# Mutating a nanobody against a bacterial isomerase

The target is 5-carboxymethyl-2-hydroxymuconate isomerase from Legionellaceae.

Target sequence: MPHLILECSQDIHAHIDFKALFRIFHELLAEQLPTQITNCKSRVIVFDQTYAGSQCASYTHLHLTIKIMPGRAAALKQTITQQILRLLDETIKKLAVKHATISVEMIDLADNYVKLNG

Starting nanobody sequence: QVQLQESGGGLVQAGGSLRLSCAASGTISSYFLMGWYRQAPGKERELVAGIFSDGDTEYADSVKSRFTISRDNAKNTVYLQMNSLKPEDTAVYYCAAFSTGDDPRFYWGQGTQVTVSS

Here is the predicted structure of the unmutated complex.
């Protein structure tokens, strides 16, 4: 049941084809976890209020949280997050943004995770 | 339609070396990731080594410093040099490629057997 939540700063969101990007991520996750591709759900959250470190400065940032069912090995999760980080980096490099930060994490869904089809 | 053909597997004594080759039919110069996975009997398939489109590489911890992945773009061929082989390296080795173009997907070879005798 992978949930993908991509937090994206406002300055770049209009320049990214998120549906194309999520299609790539879903194919990668379906093969590598593995899982059925129909289990993958993705969404973008765009933000415009930022503060970094000790400076009040706007930063270009992407953070992807991937939530999966428990039970996968830590090494597998590390491999997948590194591959996804590279895909995001390639996307940002095409935008000619000088100082973007990118982070990816994969975390297990809680034991009480439930869903209703629909 | 891309086909991947592995070669170079076989029987080798522990401490020995083998070089696997993966020749592709069709245009593979833009693949995001090409690499090698292996599967031992009764175990799940695992990543061994990958090479990204920019030439950067990744390795499973169990094969670091012993295995080297490389790519010849002119020949559409990926290589895995396996040194200091151990009995636990015994598996079927599969070549894989991940396309991120208009139709993102994995392509798989049929596998080549590597057997390391003690």
């Amino acid at each position: 049941m992978p949930h993908l939540i991509l937090e994206c700063s406002q300055d770049i969101h209009a320049h990214i084809d998120f549906k194309a990007l999520f299609r790539i991520f879903h194919e990668l996750l379906a093969e590598q976890l593995p899982t059925q591709i129909t289990n993958c759900k993705s969404r973008v959250i765009v933000f415009d209020q930022t503060y970094a470190g000790s400076q009040c400065a706007s930063y270009t940032h992407l953070h992807l949280t991937i939530k999966i069912m428990p039970g996968r090995a830590a090494a597998l999760k590390q491999t997948i997050t590194q591959q996804i980080l590279r895909l995001l980096d390639e996307t940002i490099k095409k935008l000619a943004v000088k100082h973007a930060t990118i982070s990816v994490e994969m975390i297990d869904l809680a034991d009480n995770y439930v869903k209703l089809n629909g | 339609q891309v086909q991947l053909q592995e070669s170079g597997g076989g029987l080798v004594q522990a401490g020995g070396s083998l070089r696997l080759s993966c020749a592709a039919s069709g245009t593979i110069s833009s693949y995001f990731l090409m690499g090698w996975y292996r599967q031992a009997p009764g175990k799940e398939r695992e990543l061994v080594a990958g090479i990204f489109s920019d030439g950067d590489t990744e390795y499973a911890d169990s094969v670091k410093s012993r295995f080297t992945i490389s790519r010849d773009n002119a020949k559409n061929t990926v290589y895995l040099q396996m040194n200091s082989l151990k009995p636990e390296d015994t598996a079927v080795y599969y070549c894989a490629a991940f396309s991120t173009g208009d139709d993102p997907r994995f392509y798989w070879g049929q596998g080549t057997q590597v057997t390391v005798s003690s």

The site spans two helical stretches of the target, one bearing R23, I24, E27, L28, E31 and Q32, the other T79, Q82, Q83, R86, L87 and E90. Numbering is sequential along each chain and follows no antibody scheme.

All structures and outcomes here come from comparing computed models of the complex, and none is measured. Every mutation is in the nanobody, and each variant is built on and compared with the incumbent, the best design so far.

## L33F and E58T

L33 in CDR1 grazes target Q83, and E58 in CDR2 hydrogen-bonds to it. Is the variant with L33F and E58T expected to bind less well than the incumbent?

Yes, it is predicted to bind less well. F33 still only grazes Q83, while T58 loses the hydrogen bond and just brushes target Q82. Binder F32 also loses its packing against Q83. Threonine may be too short to bond here.

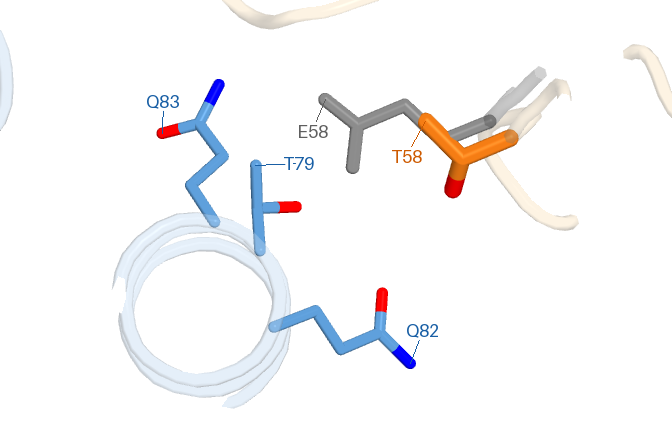
E58T is shown beside target T79, Q82 and Q83, with the old side chain gray, the new one orange and target residues blue. The close-ups each come from a single predicted structure, whose polar contacts are dashed; the description keeps to bonds found in a majority of the models.

## F52D and S53D

In CDR2, F52 rests against target Q83 and R86, and S53 lightly touches target E90. If only improvements are worth making, does F52D with S53D qualify?

It doesn't; predicted binding falls sharply. Both aspartates form salt bridges with R86, but the pose shifts and binder F32, Y37 and D56 each lose some packing. The missing ring and repulsion between D53 and nearby E90 probably outweigh the new bridges.

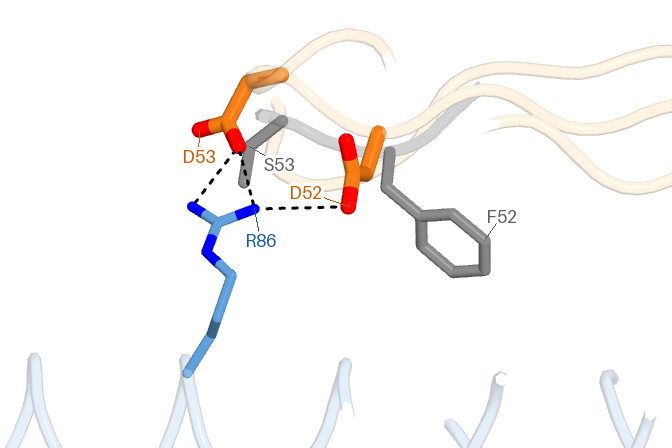
F52D and S53D are shown with target R86, the old binder laid onto the new pose.

## F32Y and P104K

F32 in CDR1 lies against target Q83, R86, L87 and E90, and P104 in CDR3 against target R23, I24 and E27. True or false: F32Y with P104K would boost predicted affinity.

False; predicted affinity is far lower. The model cannot place this variant reliably, so no contacts explain the loss. Both positions may be ill suited to added polarity.

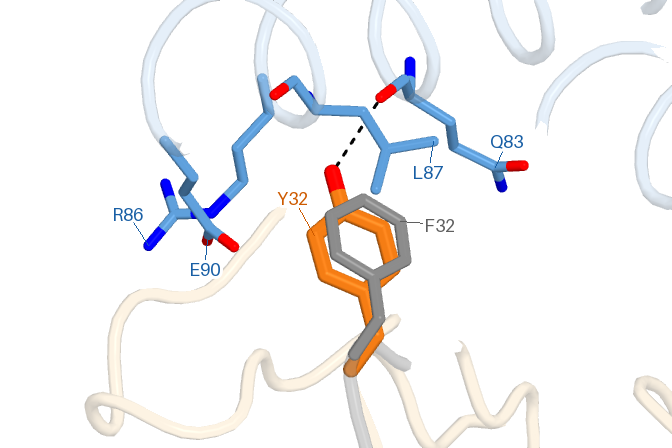
F32Y is shown with target Q83, R86, L87 and E90.

## F98L and P104V

F98 in CDR3 covers target I24, E27 and L28, while P104 meets target R23, I24 and E27. Does F98L with P104V compromise binding?

Yes, severely, in the prediction. V104 keeps proline's partners and adds a backbone hydrogen bond to R23, but L98 no longer reaches I24. Farther off, binder D54 loses its salt bridge to target R86 and sits near the like-charged target E90. A smaller residue at 98 may unsettle the wider fit.

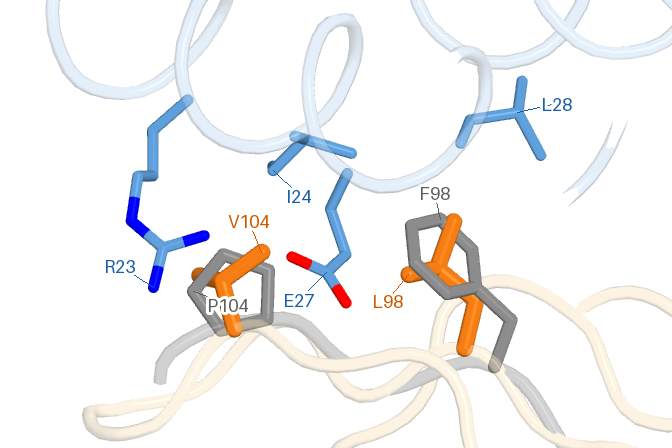
P104V and F98L are shown with target R23, I24, E27 and L28.

## E58Q and P104F

E58 hydrogen-bonds to target Q83, and P104 nestles against target R23, I24 and E27. Does E58Q with P104F favor binding or disfavor it?

The pair disfavors it, as modelled. Q58 hydrogen-bonds to target Q82, Q83 and the T79 backbone, but F104 loses the contact with E27. Since position 58 gains partners, replacing the proline is the likelier cost, though neither mutation is tested alone.

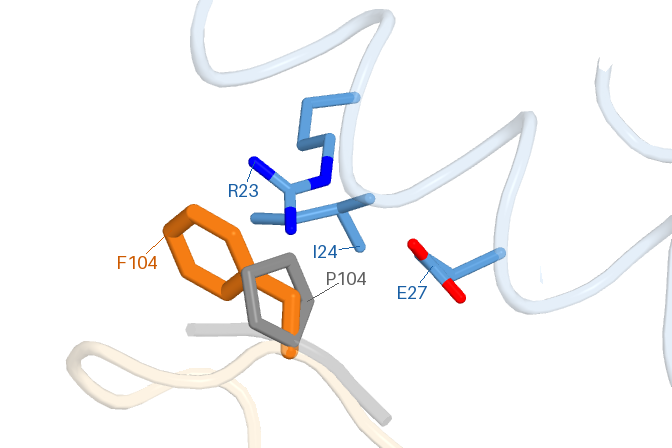
P104F is shown with target R23, I24 and E27.

## R105Y and F106L

In CDR3, R105 skims target E27, and F106 presses against target L28, E31 and Q32. How does the variant with R105Y and F106L compare with the incumbent?

Its predicted affinity falls far short, and no dependable pose emerges. Leucine may cover this surface less well than a ring, but R105Y could also contribute.

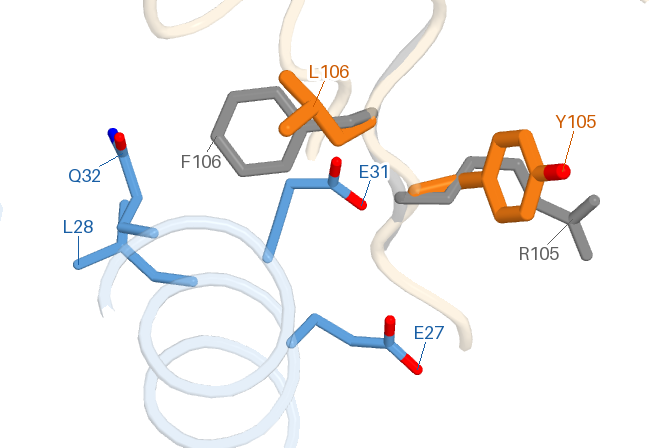
F106L and R105Y are shown with target E27, L28, E31 and Q32, the variant laid onto the earlier design's pose.

## F52H and F98I

F52 contacts target Q83 and R86, and F98 contacts target I24, E27 and L28. Should one expect F52H with F98I to weaken binding?

Yes, it is expected to bind much less well. The placement is too uncertain to read contacts from. Losing a phenyl ring against each helix plausibly removes too much nonpolar contact.

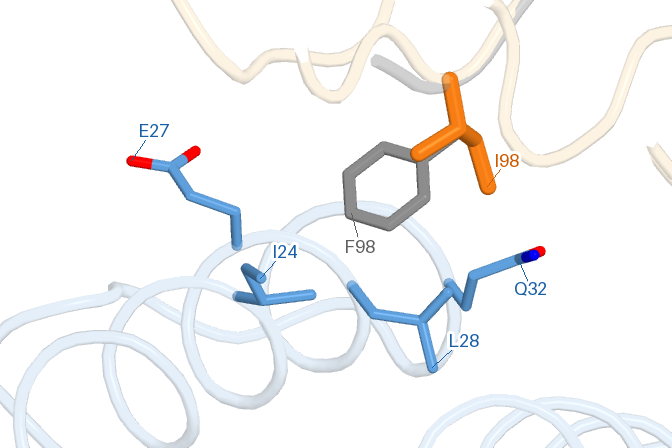
F98I is shown on the earlier design's pose with target I24, E27, L28 and Q32.

## E58F and F98L

E58 bonds to target Q83, while F98 sits over target I24, E27 and L28. With a budget only for improvements, is E58F with F98L worth making?

No; computed binding drops steeply, and the model settles on no reliable arrangement. A phenylalanine side chain cannot hydrogen-bond to Q83, and leucine may again underfill position 98.

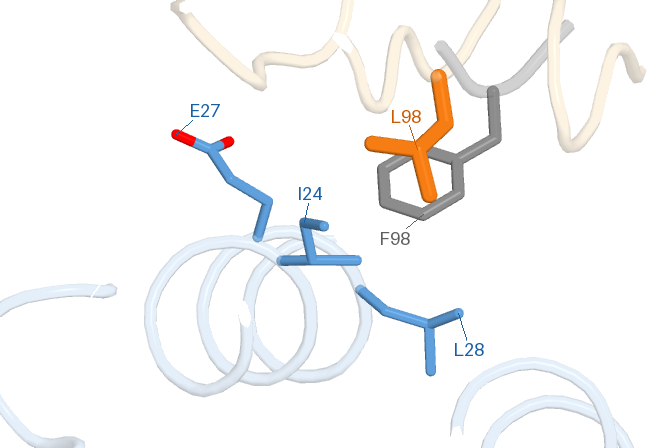
F98L is shown with target I24, E27 and L28.

## D56R and F106L

D56 in CDR2 forms a salt bridge with target R86, and F106 covers target L28, E31 and Q32. True or false: D56R with F106L would raise computed affinity.

False; modelled affinity plunges, leaving no trustworthy pose. Arginine would put a positive charge beside R86, probably compounding the loss of the ring at 106.

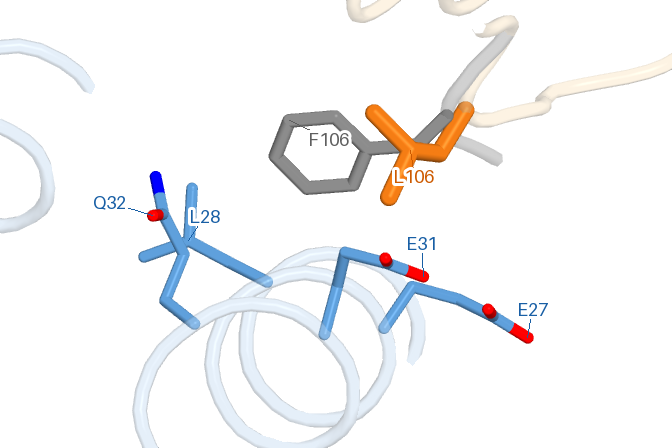
F106L is shown on the earlier design's pose with target E27, L28, E31 and Q32.

## F52Y and P104F

F52 leans on target Q83 and R86, and P104 on target R23, I24 and E27. Is binding compromised by F52Y with P104F?

Yes, predicted binding suffers greatly. Y52 keeps only R86, F104 again misses E27, and binder E58 loses its hydrogen bond to Q83. The larger side chains seem to loosen the fit on both helices.

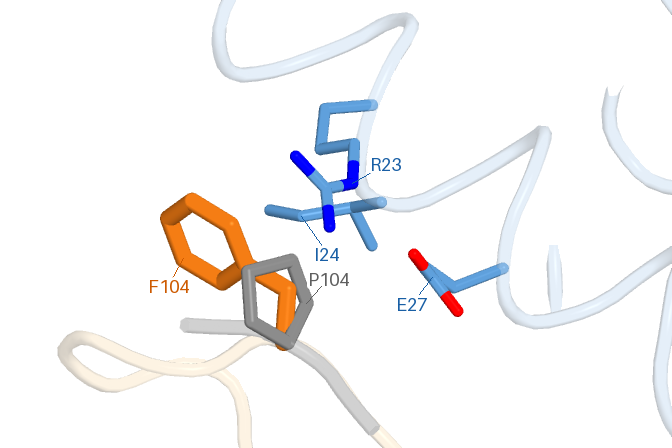
P104F is shown with target R23, I24 and E27.

## F52Y and E58K

F52 touches target R86 and Q83, and E58 hydrogen-bonds to the latter. Does F52Y with E58K help binding or hinder it?

The pair is predicted to hinder it. Y52 keeps both partners this time, but K58 bonds to target Q82 in place of Q83, and binder F32 loses its packing against target E90. Those lost contacts may account for the decline.

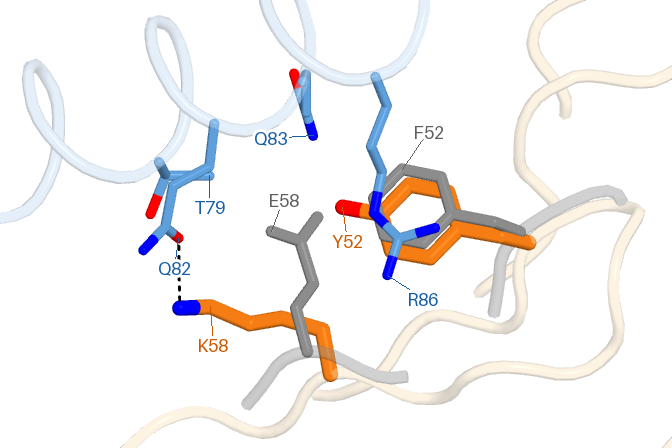
F52Y and E58K are shown with target T79, Q82, Q83 and R86.

## F32H and P104Y

F32 spans target Q83, R86, L87 and E90, and P104 fits against target R23, I24 and E27. How does F32H with P104Y measure up to the incumbent?

It falls far behind in computed affinity, and its pose is unresolved. Histidine may be too polar beside L87, or tyrosine too bulky for proline's place.

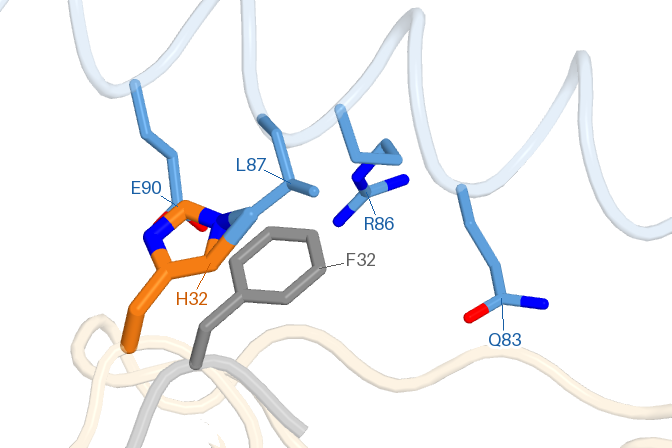
F32H is shown with target Q83, R86, L87 and E90.

## F98I and F106Y

F98 meets target I24, E27 and L28, and F106 meets target L28, E31 and Q32. Is F98I with F106Y expected to bind more poorly than the incumbent?

Yes, predicted binding is far poorer, with no firm pose to inspect. Branched isoleucine may be a poor substitute for a flat ring, and the effect of tyrosine's hydroxyl cannot be separated out.

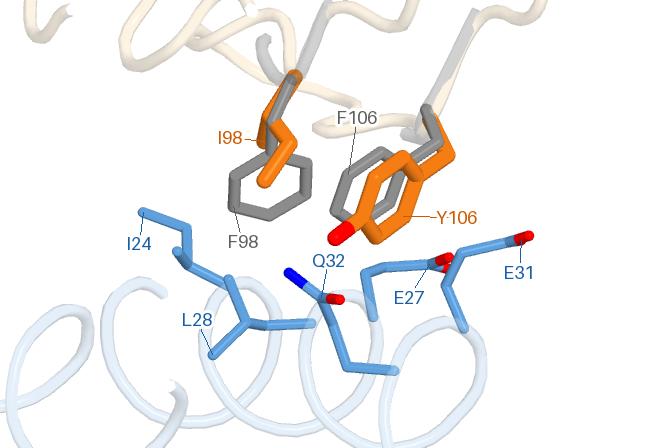
F106Y and F98I are shown on the earlier design's pose with target I24, E27, L28, E31 and Q32.

## F52Y and F106A

F52 lies along target Q83 and R86, and F106 along target L28, E31 and Q32. If only gains count, does F52Y with F106A make the cut?

It doesn't; predicted binding is much weaker, and the nanobody finds no convincing placement. Alanine presumably leaves the surface around L28 uncovered, while F52Y has accompanied a loss each time.

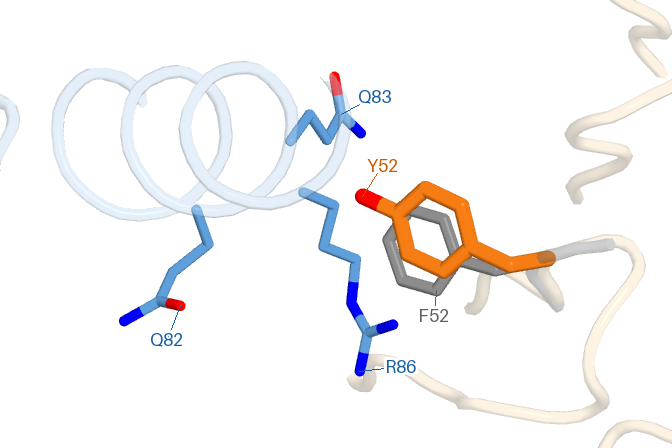
F52Y is shown on the earlier design's pose with target Q82, Q83 and R86.

## E58Q and F106W

E58 hydrogen-bonds to target Q83, and F106 rests on target L28, E31 and Q32. True or false: E58Q with F106W would increase modelled affinity.

True; predicted affinity rises, and this variant becomes the incumbent. Q58 again bonds to target Q82, Q83 and the T79 backbone. W106 keeps the old packing and hydrogen-bonds to the backbone of target E27, while binder R45 gains a bond to the backbone of target E31. Both new side chains can donate hydrogen bonds without sacrificing size, which may explain the gain, but neither earns the credit alone.

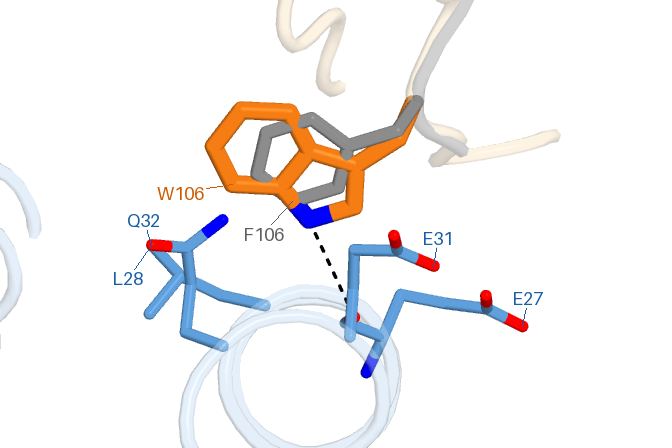
F106W is shown with target E27, L28, E31 and Q32.

## F52D and W106N

F52 contacts target Q83 and R86, while W106 covers target L28, E31 and Q32 and bonds to the E27 backbone. Does F52D with W106N compromise binding?

Yes, heavily, according to the model, which yields no credible pose. Small polar side chains probably cannot replace the broad surfaces of these rings.

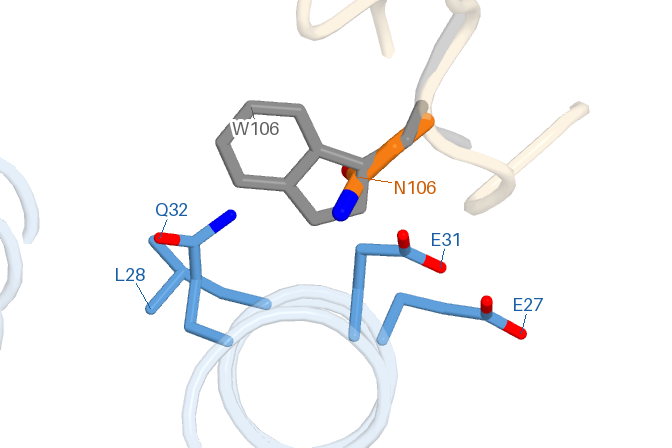
W106N is shown on the earlier design's pose with target E27, L28, E31 and Q32.

## Y31I and S53R

Y31 in CDR1 makes no lasting contact with the target, and S53 only brushes target E90. Does Y31I with S53R favor binding or disfavor it?

The pair favors it in the prediction, and joins E58Q and F106W in the incumbent. R53 forms a salt bridge with E90, while I31 still has no consistent partner. Target Q83 gains packing from binder L33 and a hydrogen bond from binder Y37 but loses binder F32, and W106 gives up its bond to target E27. The new charge pair is the likeliest benefit, though an indirect effect of Y31I remains possible.

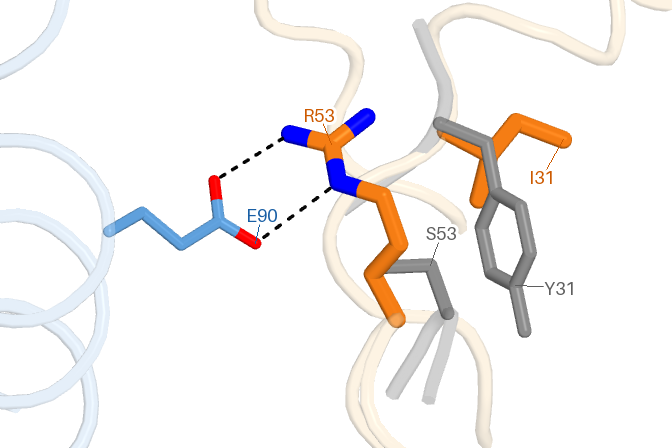
S53R and Y31I are shown with target E90.

## L33F and D103E

L33 now sits against target Q83, and D103 in CDR3 forms a salt bridge with target R23. How does L33F with D103E compare with the incumbent?

It matches it closely in predicted affinity, so the incumbent stays. F33 only grazes Q83, and E103 hardly reaches R23. The contacts do not explain why these losses cost so little.

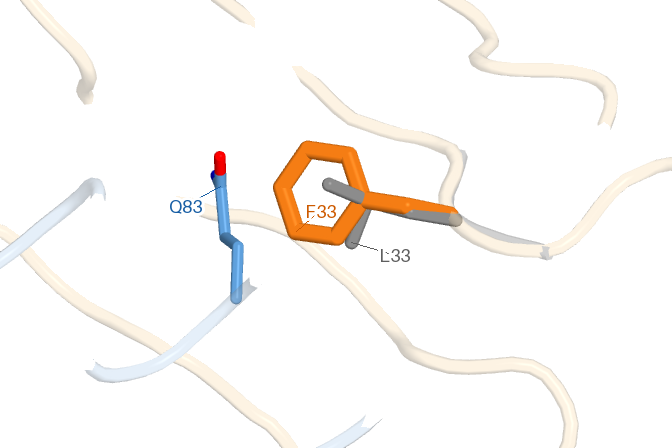
L33F is shown with target Q83.

## The design with Y31I, S53R, E58Q and F106W

The best design overall carries these four mutations. Its interface is modelled with confidence, and it is predicted to bind far better than the starting nanobody.

Final sequence: QVQLQESGGGLVQAGGSLRLSCAASGTISSIFLMGWYRQAPGKERELVAGIFRDGDTQYADSVKSRFTISRDNAKNTVYLQMNSLKPEDTAVYYCAAFSTGDDPRWYWGQGTQVTVSS

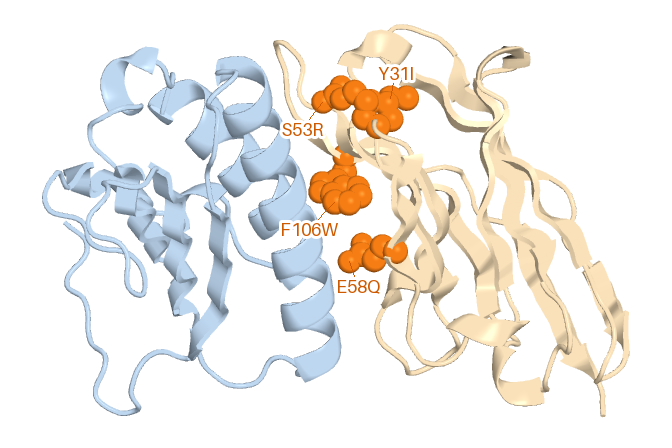
The whole final complex is shown with the target pale blue, the binder pale orange and the side chains that differ from the start as orange spheres.

## What this target wants from a binder

The predictions favor aromatic packing on both helices. On one, binder F32 and F52 together cover target Q83, R86, L87 and E90. On the other, binder F98 and W106 share target L28, with the compact P104 against target R23, I24 and E27.

Around those rings, they favor complementary polar groups: binder R53 with target E90, D56 with target R86, D103 with target R23, and framework R45 with target E31. Glutamine at binder position 58 suits the target's Q82, Q83 and T79 backbone, and framework Y37 and W108 add further hydrogen bonds.

They disfavor variants that shrink the rings at 98 or 106, replace F32 or F52 with more polar residues, substitute P104, or set like charges beside target R86 or E90. Because every variant changes two positions, each single-position preference remains an inference.